User: The target is the KEOPS complex Pcc1-like subunit from Euryarchaeota: MIKMDRKIKLKIYTPNKDIVYKALKMEIDSAPYKKTSTIFENNEDFLYLQISSKDLSALRGTFNSYMNWLKVIMENLDE

The starting antibody Fv, with its heavy (H:) and light (L:) chains each numbered sequentially, is: VH: QVQLQESGPGLVAPSQSLSITCTVSGFSLDDSSVNWVRQPPGKGLEWLGMIIIYDIKAYNSALKSRLSISKDNSKSQVFLKMNSLHTDDTARYYCARRGGDRTDYWGQGTTLTVSS VL: DIVLTQSPASLSASVGETVTITCRASGNVNGLLAWYQQKQGKSPQLLVYSFDDLEDGVPSRFSGSGSGTQYSLKINSLQPEDFGSYYCQHEFLPPWTFGGGTKLEIK

Backbone model:
Amino acid sequence: MIKMDRKIKLKIYTPNKDIVYKALKMEIDSAPYKKTSTIFENNEDFLYLQISSKDLSALRGTFNSYMNWLKVIMENLDE
Amino acid sequence: QVQLQESGPGLVAPSQSLSITCTVSGFSLDDSSVNWVRQPPGKGLEWLGMIIIYDIKAYNSALKSRLSISKDNSKSQVFLKMNSLHTDDTARYYCARRGGDRTDYWGQGTTLTVSS
Amino acid sequence: DIVLTQSPASLSASVGETVTITCRASGNVNGLLAWYQQKQGKSPQLLVYSFDDLEDGVPSRFSGSGSGTQYSLKINSLQPEDFGSYYCQHEFLPPWTFGGGTKLEIK
């Protein structure tokens, strides 16, 4: 059996970096996906997001969740 | 002690607008999200929308054009507004806190009747 | 939108029986599924969150299970106070829809 962690790594560039960080961090911390591990950091130039899992379906689901929250957050901020 | 309490007009005519207020205590609106849920008489629960920090909102897809959620942190209040009311909007309206990883506290609900 | 289909819509059972209510999602909800109990005329009360975590104060005869799109609430050794309606809800991709509900009657 192969138990390899697969990873998705993202750099997110936004003019609203601090707000996007705090809002998405709140949602990441509220959704404790049991089969995935998340690193989310507010770096000087971008937000860094890493999602890891041995389960590809869980990895995709967690990624889709976070992209959906980014969409919600960013749409609210462009007003 | 976390508490939520809804208040609204009770009875409203069709085509008018609704405003329901959720007054919260025991937590900060900066630290938790608030959800709105309704339940028509004898029917199931329907999620209406939510508001989180920085006034970020999400809405029920079918009702989005008629709904507006806002809050006033200084008054510890969240507001649900709905335009163009129909008799089908008759329901009990709840606000509920989502703290951390779960929706753990619900208000008692307030009944709205839309009747000609 | 993710649609949650609960079954059965209604269920009658005797005190002491074990019952299972199911909730099927039209898309993967990645374990972000909650169960609520609602007694007649009362607000919903949280039973289970994150598919299998029991809320504080909820009797251990309640348990949740599932993965992906298939979830269940099990009530062992049914008690008279367990009658009422049960709803699943996902908290994955908004909108955070509810299942249609299951009415549990005790005979």

Reply: All structures and binding effects here are computed predictions, not laboratory measurements.

User: H:G100, in CDR-H3, makes a backbone hydrogen bond to target S30. How does H:G100D rank against the starting sequence?

Reply: They look equivalent in predicted binding, so the start remains the parent sequence. The backbone bond needs no particular side chain and survives, though H:R98 loses its salt bridge to target E27.

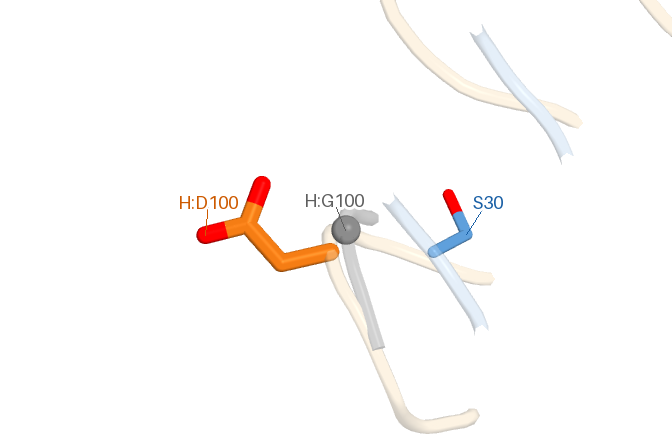
H:G100D beside target S30, with the old side chain gray, the new one orange and target residues blue. These views use one predicted model apiece and draw its polar contacts as dashes; the description keeps to bonds found in a majority of the models.

User: In CDR-L3, L:F92 packs on target Y33, G61 and S65, and L:P94 on W69. True or false: L:F92Y/L:P94M binds less tightly than the parent sequence.

Reply: False; it is predicted to bind more tightly and becomes the parent sequence. L:Y92 leaves Y33 but hydrogen-bonds to the G61 backbone. L:M94 packs on W69 and V72 and makes a backbone hydrogen bond to N68. Either edit could be responsible, and together they seem to outweigh lost contacts from L:N30 to target Y33 and L:D52 to target K34.

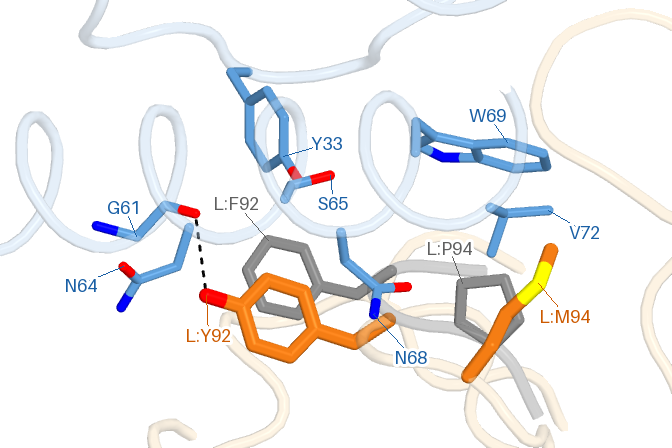
L:F92Y/L:P94M with target Y33, G61, S65, N68, W69 and V72.

User: H:R98, in CDR-H3, forms a salt bridge with target E27. Does H:R98T bind more tightly or more loosely?

Reply: Far more loosely, the predictions say, so it is dropped. The variant cannot be placed reliably on the target. Threonine probably lacks the reach or positive charge this site favors.

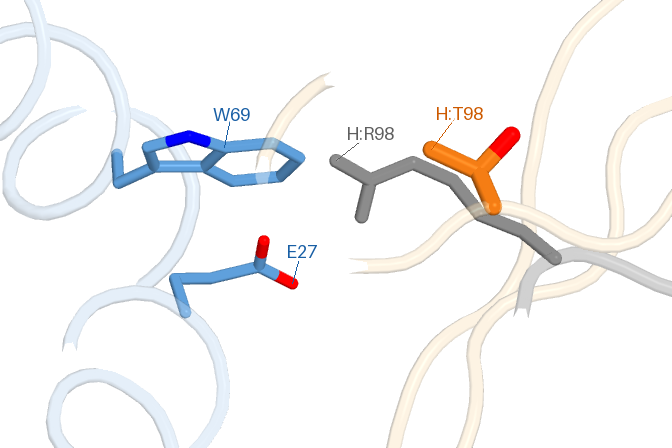
H:R98T with target E27 and W69.

User: L:N30, in CDR-L1, rests against target G61. Compare L:N30E with the parent sequence: which binds more tightly?

Reply: Neither, as modelled, so L:N30 stays. Glutamate keeps the G61 contact, apparently finding no partner for its charge.

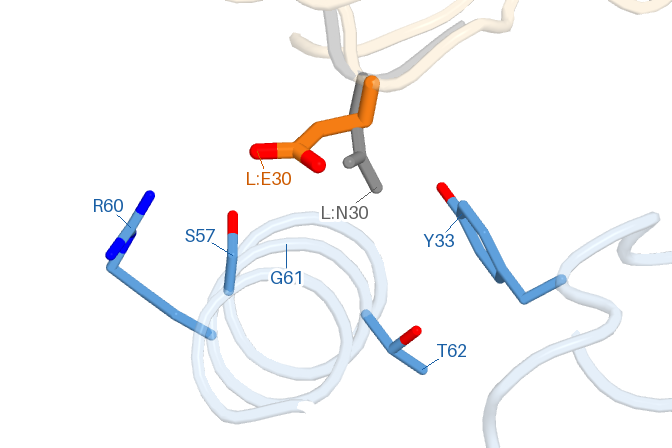
L:N30E with target Y33, S57, R60, G61 and T62.

User: In CDR-H2, H:I53 packs on target A23 and M26, and H:I56 on I73 and N76. Where does H:I53F/H:I56A rank?

Reply: The parent sequence is predicted to bind far more strongly and is kept. No dependable binding geometry emerges. Phenylalanine may crowd one target helix, or alanine may leave a gap against the other; the pair cannot tell us which.

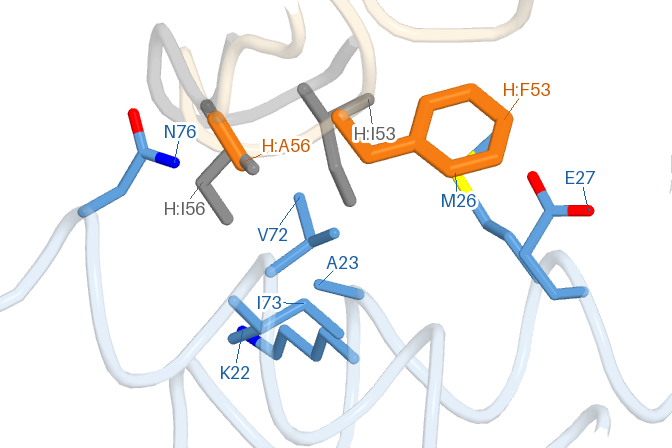
H:I53F/H:I56A laid onto the parent sequence's pose, with target A23, M26, I73 and N76.

User: L:M94 touches target W69 and V72, and its backbone bonds to N68. True or false: L:M94I binds less tightly.

Reply: False; predicted binding tightens, making this the parent sequence. Those contacts persist, while L:N30 leaves target G61. The contacts don't explain the gain, though the stiffer, branched isoleucine may settle on this hydrophobic patch at less cost.

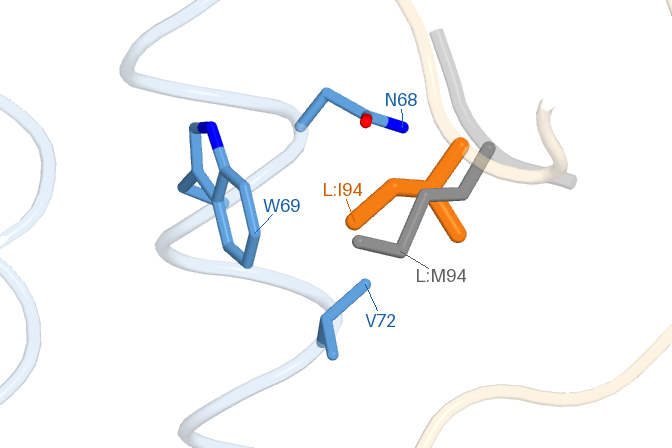
L:M94I with target N68, W69 and V72.

User: L:Y92 lies against target G61 and S65, hydrogen-bonding to the G61 backbone. Is binding tighter or looser with L:Y92V?

Reply: Looser in the prediction, so tyrosine stays. Valine touches Y33 and makes a backbone hydrogen bond to S65, but loses G61. L:W96 also leaves target W69, while H:I52 and H:R98 gain contacts. These apparently cannot replace the ring and its hydroxyl.

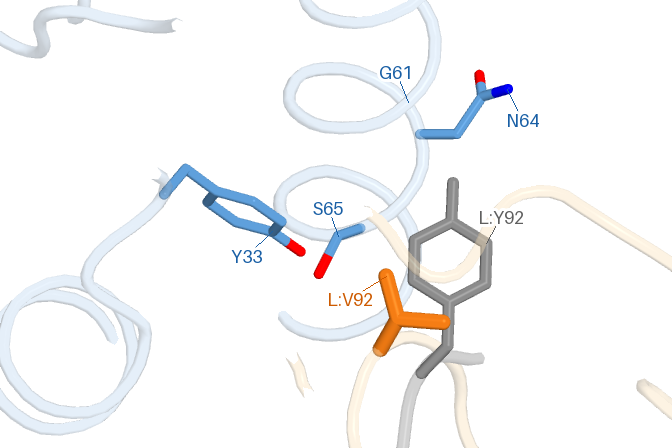
L:Y92V with target Y33, G61, N64 and S65.

User: L:L32, in CDR-L1, packs on target Y33, while L:I94 covers W69 and V72 and bonds to N68. Which binds more tightly, L:L32F/L:I94N or the parent sequence?

Reply: The parent sequence is expected to, and it stands. L:F32 spreads across A31, P32 and Y33. L:N94 adds a hydrogen bond to N68 but loses W69. Giving up that hydrophobic packing is a plausible cause, although the phenylalanine could contribute.

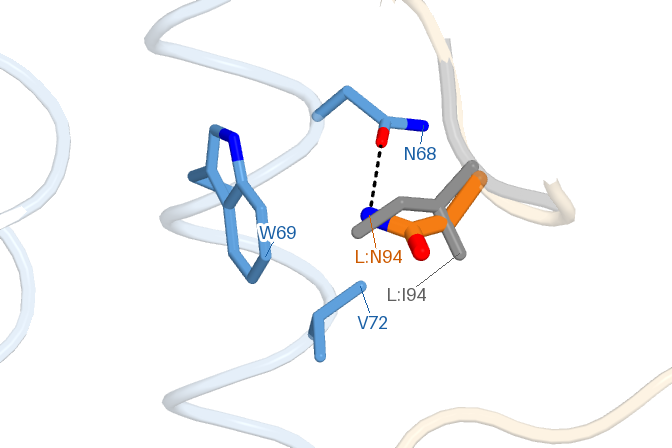
L:I94N with target N68, W69 and V72.

User: L:D53, in CDR-L2, has no steady target contact in the parent sequence. Rank L:D53K against it.

Reply: The variant appears stronger in the predictions and becomes the parent sequence. Lysine only grazes target K34, itself positively charged, so the contacts leave this gain unexplained.

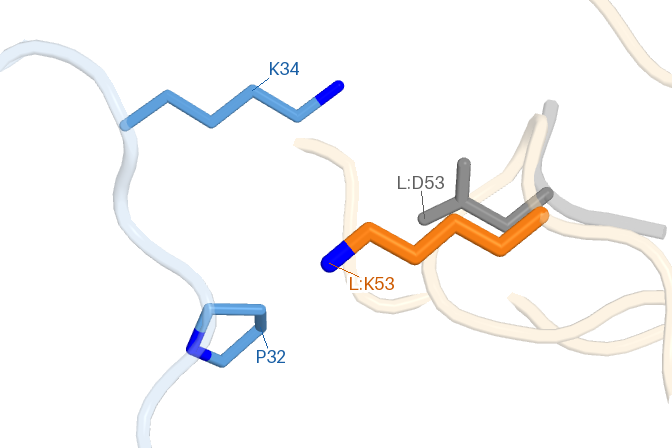
L:D53K with target P32 and K34.

User: H:R102, in CDR-H3, makes no lasting target contact. True or false: H:R102K binds less tightly.

Reply: False; computed binding is roughly equal, and arginine stays. Lysine keeps the charge and also sits clear of the target, so probably little changes.

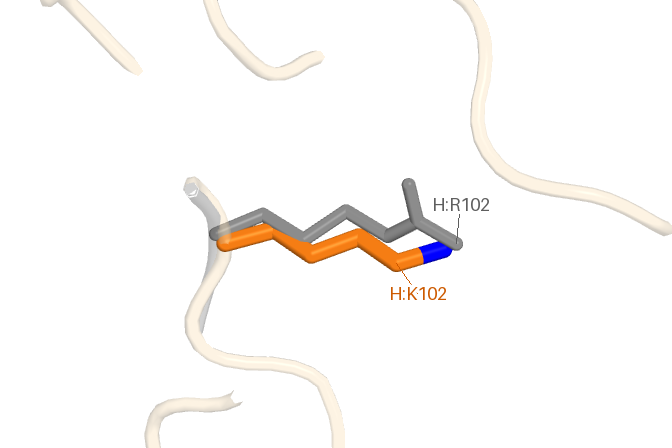
H:R102K, with no target residue near enough to draw.

User: H:I53 now packs on target K22, A23 and M26. Does H:I53K tighten or loosen binding?

Reply: It is predicted to loosen it, and is not kept. Lysine retains only M26, though H:I56 picks up target L77. A charged side chain likely suits this largely nonpolar patch poorly, especially beside positive K22.

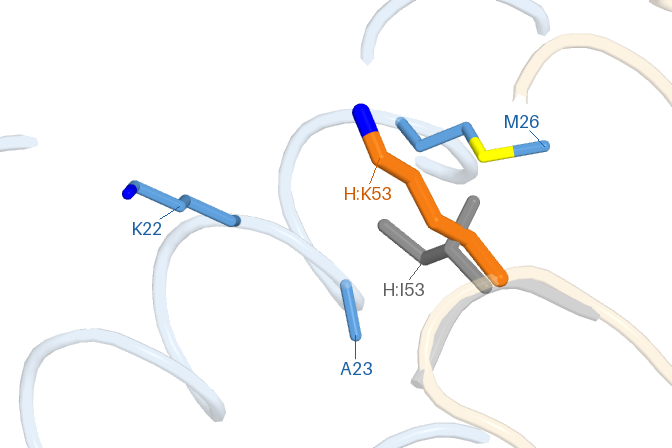
H:I53K with target K22, A23 and M26.

User: H:D101, in CDR-H3, brushes target S30 and P32. Compare H:D101N with the parent sequence: which holds the target better?

Reply: Their predicted binding looks equivalent, so aspartate remains. Asparagine makes the same faint contacts, suggesting that the charge matters little here.

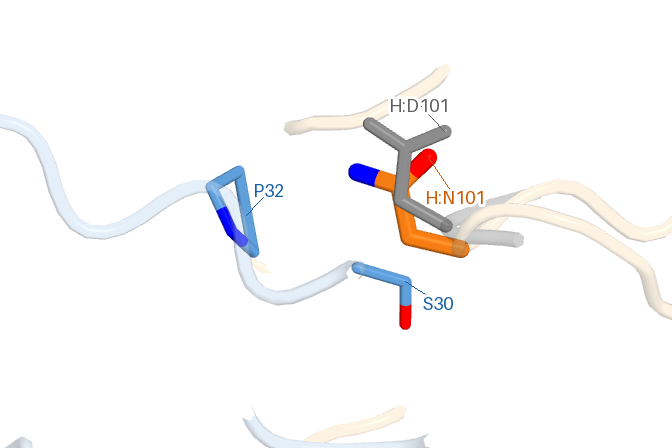
H:D101N with target S30 and P32.

User: L:L32 sits against target P32 and Y33, while L:E91, in CDR-L3, has no stable target contact. How does L:L32A/L:E91N rank?

Reply: About level in predicted strength, so neither edit is kept. Alanine only skims P32 and Y33, and L:N91 still has no partner. L:S50 leaves target P32 and L:L93 leaves N64, but L:N30 regains Y33, perhaps compensating.

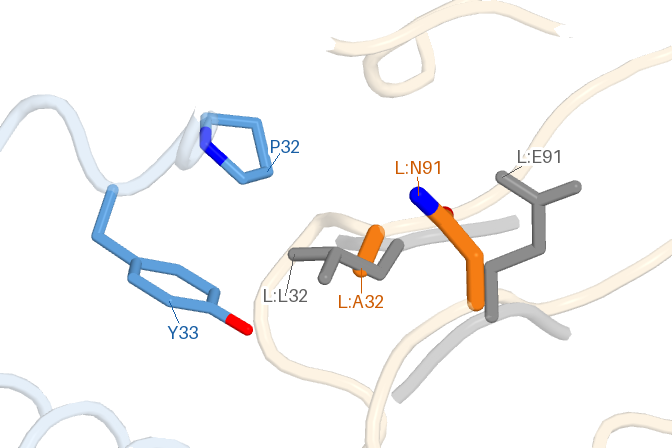
L:L32A/L:E91N with target P32 and Y33.

User: H:R98 still pairs with target E27. True or false: H:R98K binds less tightly.

Reply: False; modelled binding is about the same, and arginine is retained. Lysine loses the salt bridge and only brushes S30. Given the threonine result, a long, positive side chain seems to matter more than that particular bridge.

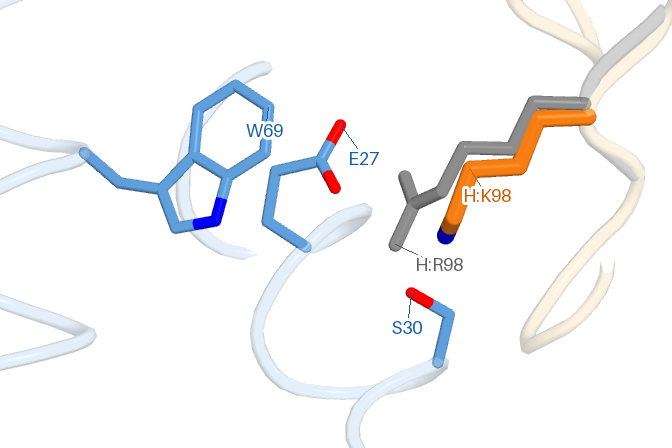
H:R98K with target E27, S30 and W69.

User: H:D30, in CDR-H1, lightly touches target M26. Does H:D30Y bind more tightly or more loosely?

Reply: Neither; it is predicted to bind about as well and is set aside. Tyrosine finds no steady contact, probably because this position lies at the interface's edge.

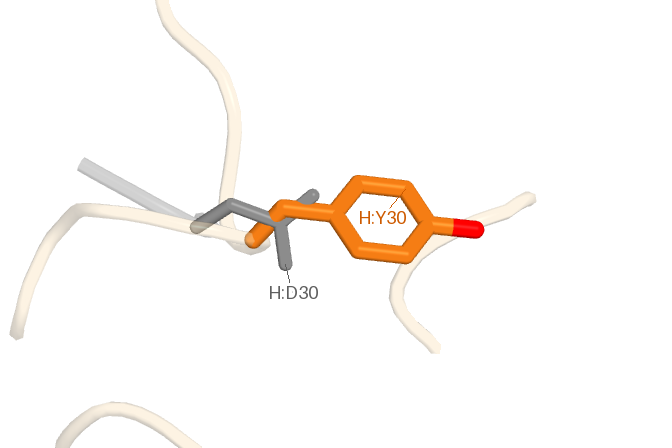
H:D30Y, with no target residue close enough to show.

User: Which design is best overall, and what does this target want?

Reply: The best carries L:D53K/L:F92Y/L:P94I and is predicted to bind far more strongly than the start, with a confidently modelled interface: VH: QVQLQESGPGLVAPSQSLSITCTVSGFSLDDSSVNWVRQPPGKGLEWLGMIIIYDIKAYNSALKSRLSISKDNSKSQVFLKMNSLHTDDTARYYCARRGGDRTDYWGQGTTLTVSS VL: DIVLTQSPASLSASVGETVTITCRASGNVNGLLAWYQQKQGKSPQLLVYSFDKLEDGVPSRFSGSGSGTQYSLKINSLQPEDFGSYYCQHEYLIPWTFGGGTKLEIK

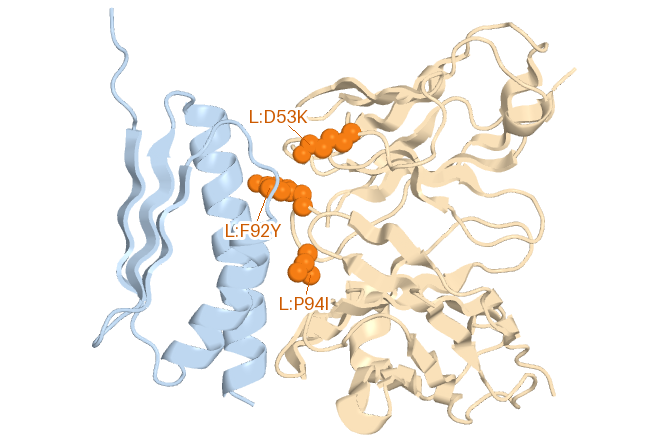
The final complex, target pale blue and binder pale orange, with side chains that differ from the start as orange spheres.

The predictions favor hydrophobic packing on the target's helices. Target W69 gathers H:M50, L:I94 and L:W96, and isoleucine beats methionine at L:94. Tyrosine suits L:92, where it packs on target G61 and S65 and hydrogen-bonds to the G61 backbone. In CDR-H2, H:I53 covers target K22, A23 and M26, H:Y54 meets I19 and K22, and H:I56 covers I73 and N76.

They also favor a long, positive side chain at H:98, near target E27, and, for unclear reasons, lysine over aspartate at L:53. Positions H:30, H:100, H:101, H:102 and L:30 tolerate the edits tried without gaining from them.

The predictions argue against threonine at H:98, lysine at H:53 and valine at L:92. They also disfavor H:I53F/H:I56A and L:L32F/L:I94N, though only as pairs.